Researcher: The site on this Bacteroidota tetratricopeptide repeat protein mixes prolines and aliphatic side chains with positively charged ones, so a binder has to cover nonpolar surface without stranding charges. How does a nanobody manage that?

The target sequence is MTVEEFLNTLQLEHPPDHFPPLLRALWYEKKGDWNTAHRLVQTIHTPRACRIHAYLHRRNGDNENAAYWYQKARQPYPSVDPEKEWEILLAKLL

The starting nanobody is QVQLQESGGGLVQAGGSLRLSCAASGSFSKNDDMGWYRQAPGKEREFVAGIDYDGDTDYADSVKGRFTISRDNAKNTVYLQMNSLKPEDTAVYYCAVVRPGWDWRPVSPGSPNVYWGQGTQVTVSS

In silico complex, binder last:
């Protein structure tokens, strides 16, 4: 799936059924449904899931929780804007 | 179509070491995660260690500090260095490729998001 194909799915009411959980989390966050994105990611313990979990708290302005989850992911707190971070995270899942 | 070939299993005395290797070929994506799982007789397959393409890792608690997963992206190969082996580490060890965005634990054997190797036996004698 290309980035353009993914972005086209944002016109749908729900993410495609075949999307893996972390891709669904980025989809819901982009649609403005932070709570659904957070529920999807909080049960997954991979390093990538921890990084996306951190991103969600960063977007919500909860910088202390974001820092905790970046540390769990063994990543520094990003210097790039959150919009660019979302693009980087998406590219790793496509 | 991902093909996985494990090697390095065998018989070892308790306290010993083994290094497992798994070479991946076919439709293997650079964004795919790789991992090691194990299955002892009469038990379900369990997660041992995982590593993503960026080299970030996670381990089952039972192997932390004794096992190290590593990955050579140029060779599409994942390794498991197993130190301080115990009899309870006796199992068939399976290499796996996991599509990005899925959890490493737990993984159902028939799941379409995971590709399995054929396994290699590790036996730790007391």
């Amino acid at each position: 799936m290309t980035v353009e194909e993914f972005l086209n799915t944002l016109q749908l009411e729900h993410p495609p059924d075949h999307f893996p959980p972390l891709l669904r989390a980025l989809w819901y966050e982009k649609k403005g449904d932070w709570n659904t994105a957070h529920r999807l990611v909080q049960t997954i313990h991979t390093p990538r899931a921890c990084r996306i979990h951190a991103y969600l708290h960063r977007r919500n302005g909860d910088n202390e929780n974001a820092a905790y989850w970046y540390q769990k992911a063994r990543q520094p707190y990003p210097s790039v804007d959150p919009e660019k971070e979302w693009e980087i995270l998406l590219a790793k899942l496509l | 179509q991902v093909q996985l070939q494990e090697s390095g299993g065998g018989l070892v005395q308790a306290g010993g070491s083994l290094r497992l290797s798994c070479a991946a070929s076919g439709s293997f994506s650079k964004n795919d995660d790789m991992g090691w799982y194990r299955q002892a007789p009469g038990k379900e397959r369990e997660f041992v260690a995982g590593i993503d393409y960026d080299g970030d890792t996670d381990y089952a608690d039972s192997v932390k500090g004794r096992f190290t997963i590593s990955r050579d992206n140029a060779k599409n190969t994942v390794y498991l260095q197993m130190n301080s082996l115990k009899p309870e580490d006796t199992a068939v060890y399976y290499c796996a490729v996991v599509r990005p965005g899925w959890d490493w634990r737990p993984v159902s054997p028939g799941s379409p998001n995971v590709y399995w190797g054929q396994g290699t036996q590790v036996t730790v004698s007391s």

Modeller: The structures and effects here are all computed, with no laboratory measurement behind them. Numbering runs sequentially along each chain, not by an antibody scheme. At the start, the nanobody's CDR3 lies against target P20, P21, L22, I44, T46, P47 and L93. CDR1 and CDR2 supply salt bridges to target R48 and K92, plus several hydrogen bonds. Each mutant is compared with the reference, the best design so far.

Researcher: Nanobody G101, in CDR3, makes a backbone-to-backbone hydrogen bond with target L22. What does G101->S do?

Modeller: It brings a large predicted loss, and the mutant has no reliable placement on the target. Even a small side chain may crowd this close approach or disfavor a backbone shape that glycine allows.

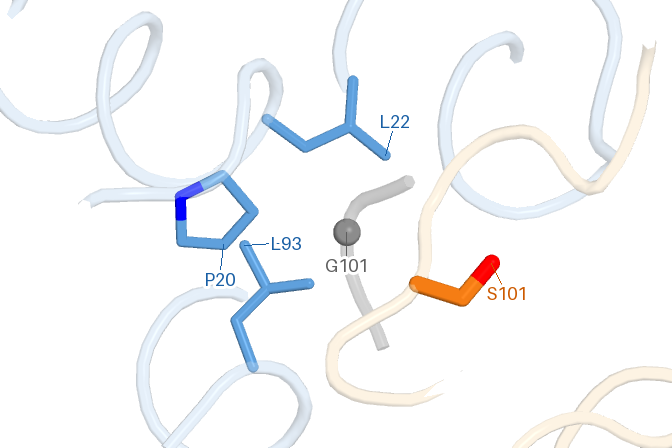
G101->S is overlaid on the reference pose near target P20, L22 and L93, with the old side chain gray, the new one orange and target residues blue. Throughout, dashed lines are the polar contacts of just the one model drawn; the text counts only contacts that most of the models share.

Researcher: And G101->I, at that same link to target L22?

Modeller: Again the predicted loss is large, with no dependable pose. Isoleucine matches the nonpolar surroundings, but its branched side chain probably needs room that is not there.

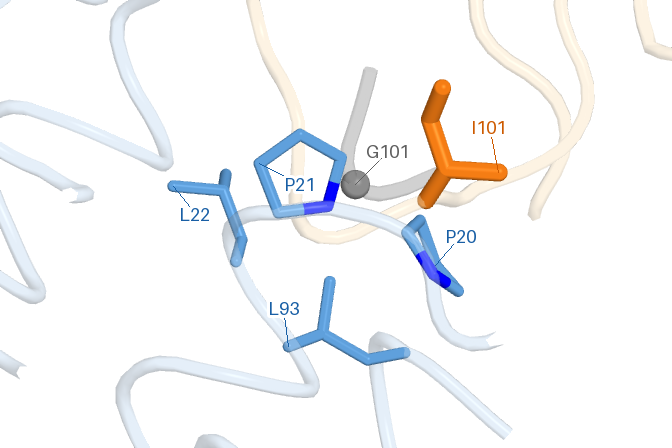
G101->I is overlaid on the reference pose near target P20, P21, L22 and L93.

Researcher: Further along CDR3, D103 rests against target I44. How does D103->H fare?

Modeller: This is a large predicted loss, and the docking becomes uncertain. The contact with I44 does not explain a need for aspartate. Its small size or its charge may help shape the loop.

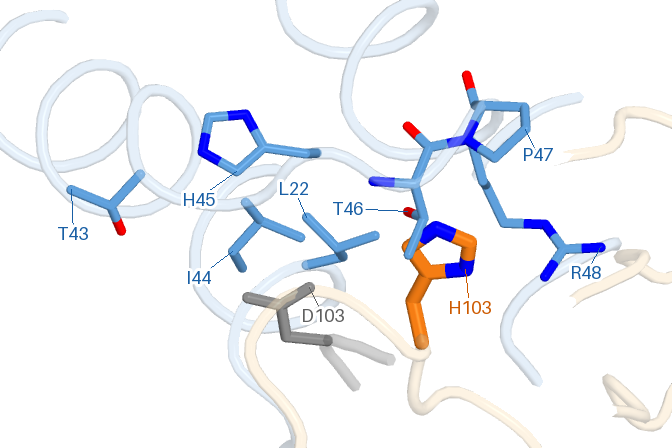
D103->H is overlaid on the reference pose near target L22 and T43 through R48.

Researcher: Take D56->N, G101->Y and D103->M together. In CDR2, D56 lies against target P47 and hydrogen-bonds to Q75, while G101 and D103 meet target L22 and I44.

Modeller: The combination gives a large predicted loss and no trustworthy pose. Tyrosine at 101 is a plausible cause, but the three effects cannot be separated.

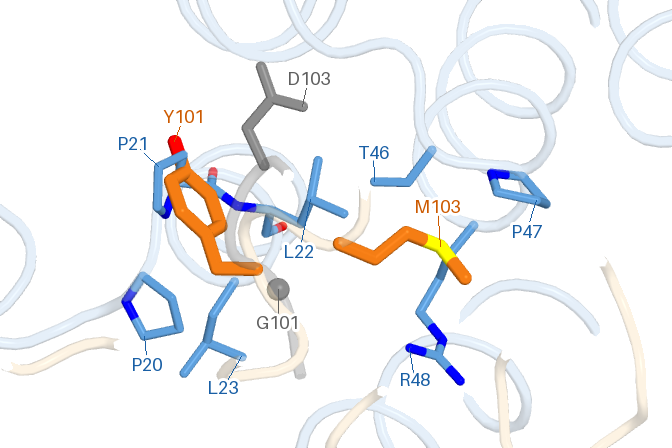
G101->Y and D103->M are overlaid on the reference pose near target P20 through L23 and T46 through R48.

Researcher: T57, in CDR2, hydrogen-bonds to target R74. What happens with T57->A?

Modeller: A predicted gain results, and this mutant becomes the reference. A57 only grazes target P47 and R74, so its contacts do not account for the improvement. Perhaps the smaller residue lets the loop settle more comfortably.

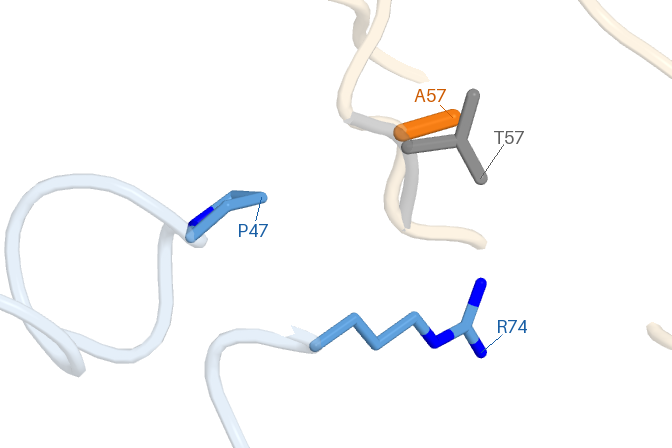
T57->A is shown with target P47 and R74.

Researcher: With A57 in place, what about G101->E, at the backbone bond to target L22?

Modeller: The mutant suffers a large predicted loss and cannot be placed with confidence. Glutamate would add both bulk and charge to a nonpolar patch. Since serine and isoleucine fare similarly, having any side chain is the likelier problem.

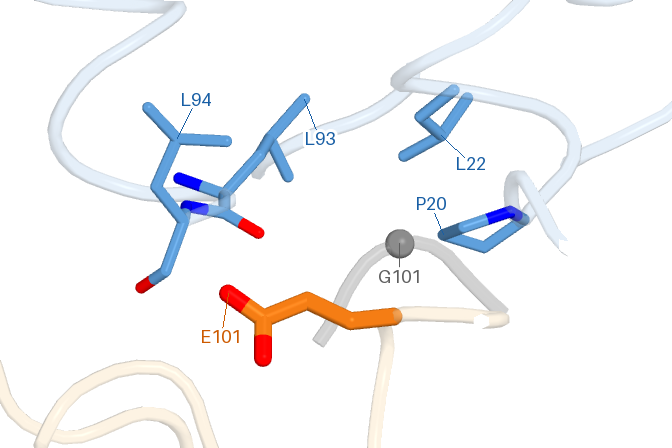
G101->E is overlaid on the reference pose near target P20, L22, L93 and L94.

Researcher: W102, in CDR3, covers target P20 and P21. What does W102->Y change?

Modeller: The prediction is essentially unchanged, so the reference keeps W102. Tyrosine covers the same prolines, although nanobody P100 loses its packing against target L93. Aromatic faces stack well on proline rings, and either ring seems to serve.

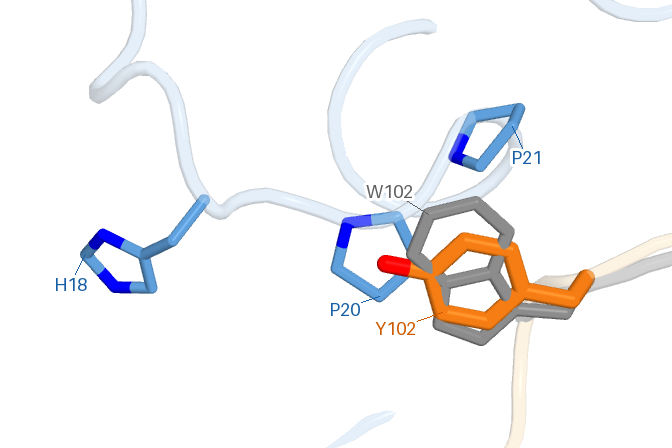
W102->Y is shown with target H18, P20 and P21.

Researcher: Y53, in CDR2, makes only glancing contact with target R48. How about Y53->D?

Modeller: That is a predicted gain, and D53 joins A57 in the reference. The aspartate forms salt bridges with target R48 and K92, while nanobody D33 gives up its bridge to R48. A carboxylate plausibly suits these two positive charges better than a bulky ring does.

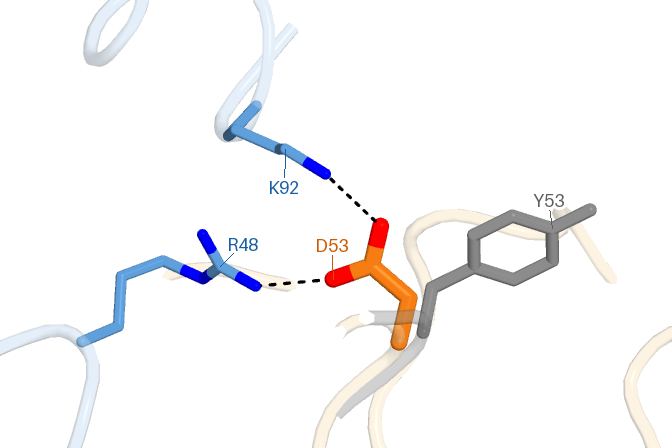
Y53->D is shown with target R48 and K92.

Researcher: Then D53->P, replacing the residue that now bridges target R48 and K92?

Modeller: There is no appreciable predicted change, and D53 stays. Proline merely brushes R48, but nanobody N31 picks up a hydrogen bond to the backbone of target A91 and rests against K92. Those contacts may compensate, or part of the earlier gain may come from removing tyrosine. Either way, a charge at 53 looks optional.

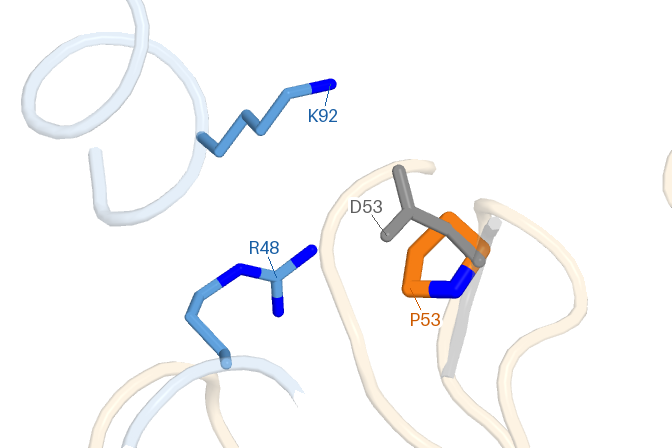
D53->P is shown with target R48 and K92.

Researcher: Consider D56->S, P100->A and G101->S. D56 contacts target P47 and Q75, P100 now lightly touches target P20, K92 and L93, and G101 bonds to L22.

Modeller: Together they cause a large predicted loss, leaving the pose unresolved. G101->S does that alone in the starting design, so this says little about the other two mutations.

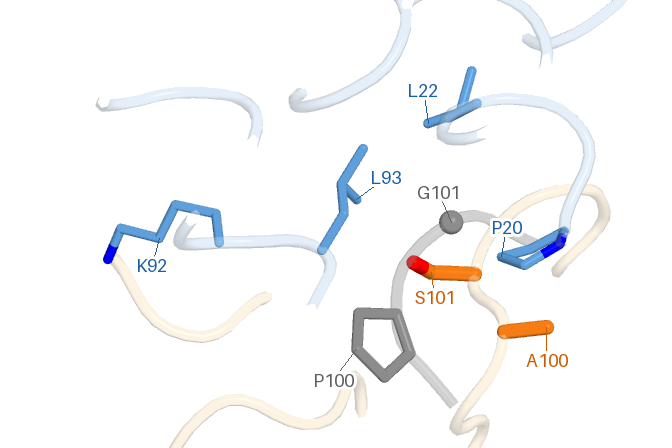
G101->S and P100->A are overlaid on the reference pose near target P20, L22, K92 and L93.

Researcher: D58, in CDR2, just reaches target H45. What comes of D58->L?

Modeller: Neither a predicted gain nor a loss emerges, and D58 is retained. Leucine skims target H45 and T46. The position probably lies too near the rim for added nonpolar surface to matter.

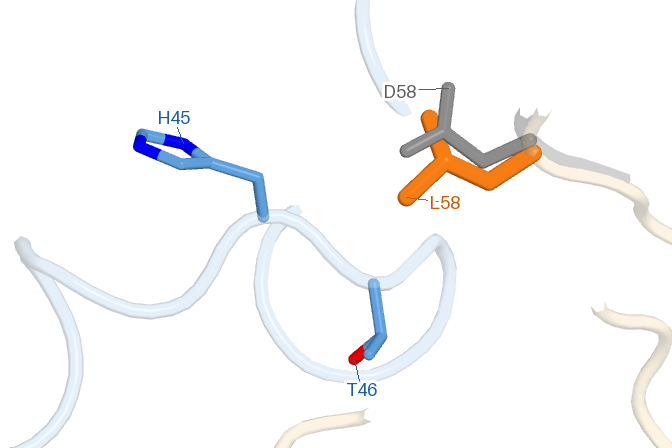
D58->L is shown with target H45 and T46.

Researcher: What of D58->K, G101->H and D103->G? The old residues respectively graze target H45, bond to L22 and lie against I44.

Modeller: The predicted loss is large, with no settled binding arrangement. Replacing G101 could be enough, and D103 is also suspect. Lysine at 58 cannot be judged from this mutant.

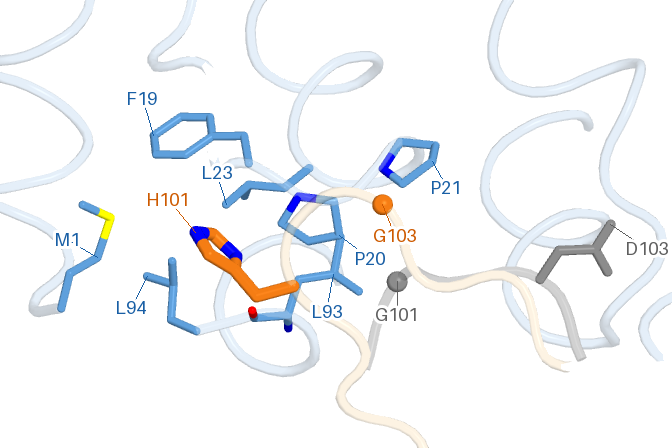
G101->H and D103->G are overlaid on the reference pose near target F19, P20, P21, L23, L93 and L94.

Researcher: P100 has only light contact with target P20, K92 and L93. What does P100->D do by itself?

Modeller: It produces a large predicted loss, and no convincing pose remains. Proline may matter by restraining the backbone just before G101. Aspartate would relax that restraint and put a charge beside target L93, apparently without enough help from nearby K92.

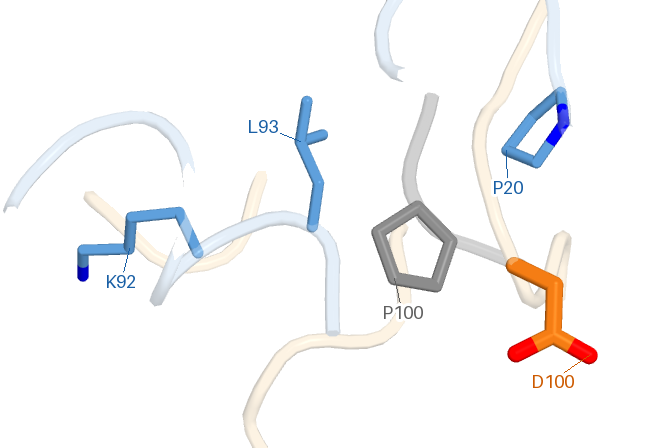
P100->D is overlaid on the reference pose near target P20, K92 and L93.

Researcher: In CDR2, D52 forms a salt bridge with target R48, D54 with both R48 and K92, and D56 contacts P47 and Q75. What about D52->N, D54->E and D56->Y?

Modeller: A large predicted loss follows, and the complex has no well-defined pose. The mutations remove two negative charges, extend the reach of a third and add a bulky ring. That probably disrupts the fit around target R48, though no single mutation can be blamed.

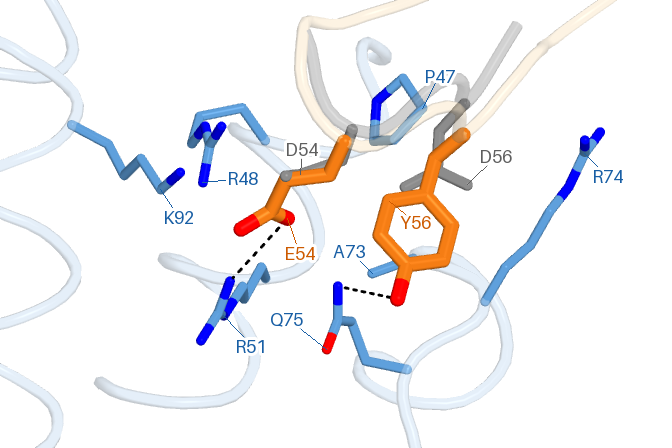
D56->Y and D54->E are shown with target P47, R48, R74, Q75 and K92.

Researcher: Nanobody R99, P106 and N113 are in CDR3, and none holds a consistent contact with the target. How do R99->K, P106->E and N113->Y fare together?

Modeller: They yield a predicted gain, and all three enter the reference. The new residues make no lasting target contact either, though nanobody N31 gains a hydrogen bond to the backbone of target A91. That bond also appears with D53->P without a net gain, so it is an incomplete explanation. An indirect effect on loop shape is possible, and none of the three can be credited individually.

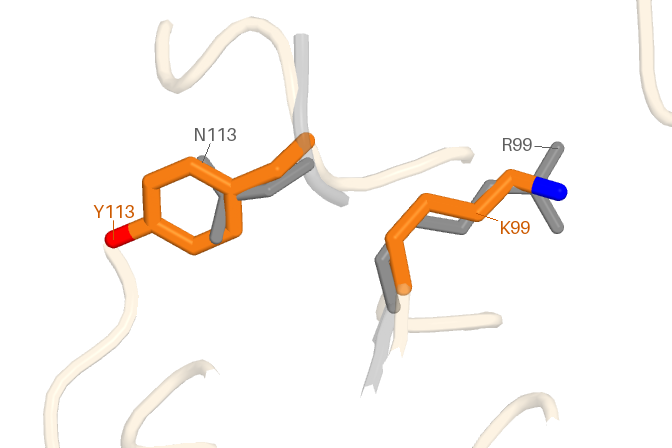
R99->K and N113->Y are shown, with no target residue near enough to draw.

Researcher: W104, in CDR3, lies across target T46 and P47. What is the effect of W104->S?

Modeller: The result is a large predicted loss. Serine keeps only faint contact with T46. Nanobody D58 now packs against target P47 and N31 against K92, but these evidently fall short of replacing the broad indole surface.

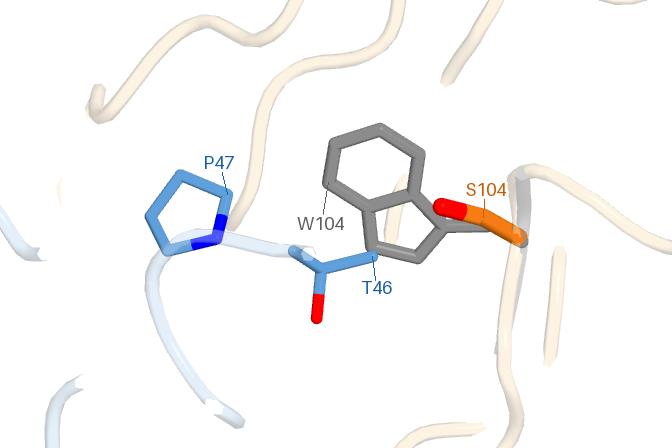
W104->S is shown with target T46 and P47.

Researcher: Which design comes out best overall?

Modeller: The one carrying Y53->D, T57->A, R99->K, P106->E and N113->Y. It shows a large predicted gain over the start and has a confidently modelled interface.

Its sequence is QVQLQESGGGLVQAGGSLRLSCAASGSFSKNDDMGWYRQAPGKEREFVAGIDDDGDADYADSVKGRFTISRDNAKNTVYLQMNSLKPEDTAVYYCAVVKPGWDWREVSPGSPYVYWGQGTQVTVSS

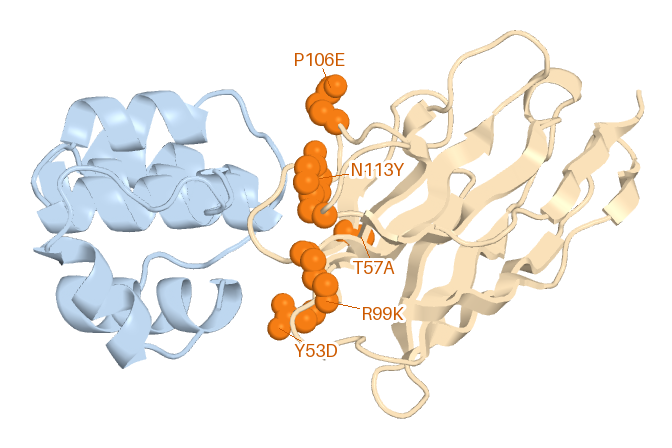
The final complex is shown with the target pale blue, the nanobody pale orange and the side chains that differ from the start as orange spheres.

Researcher: So what does this target want from a binder?

Modeller: The predictions favor a closely fitted CDR3 on the nonpolar surface. That means proline at 100 against target L93, glycine at 101 for the backbone bond to L22, tryptophan or tyrosine at 102 over P20 and P21, aspartate at 103 against I44, and tryptophan at 104 over T46 and P47.

Beside it, they favor an acidic CDR2. Nanobody D52, D53 and D54 pair with target R48, the latter two also with K92, and D56 rests on P47. Proline is tolerated at 53 and leucine at 58. Alanine suits 57, whose backbone hydrogen-bonds to target R74 in the final model, while N31 in CDR1 bonds to the backbone of target A91 and L94. K99, E106 and Y113 are favored as a set, away from direct contact.

The predictions argue against a side chain at 101, aspartate at 100, histidine at 103, shrinking W104 to serine, and reworking D52, D54 and D56 all at once.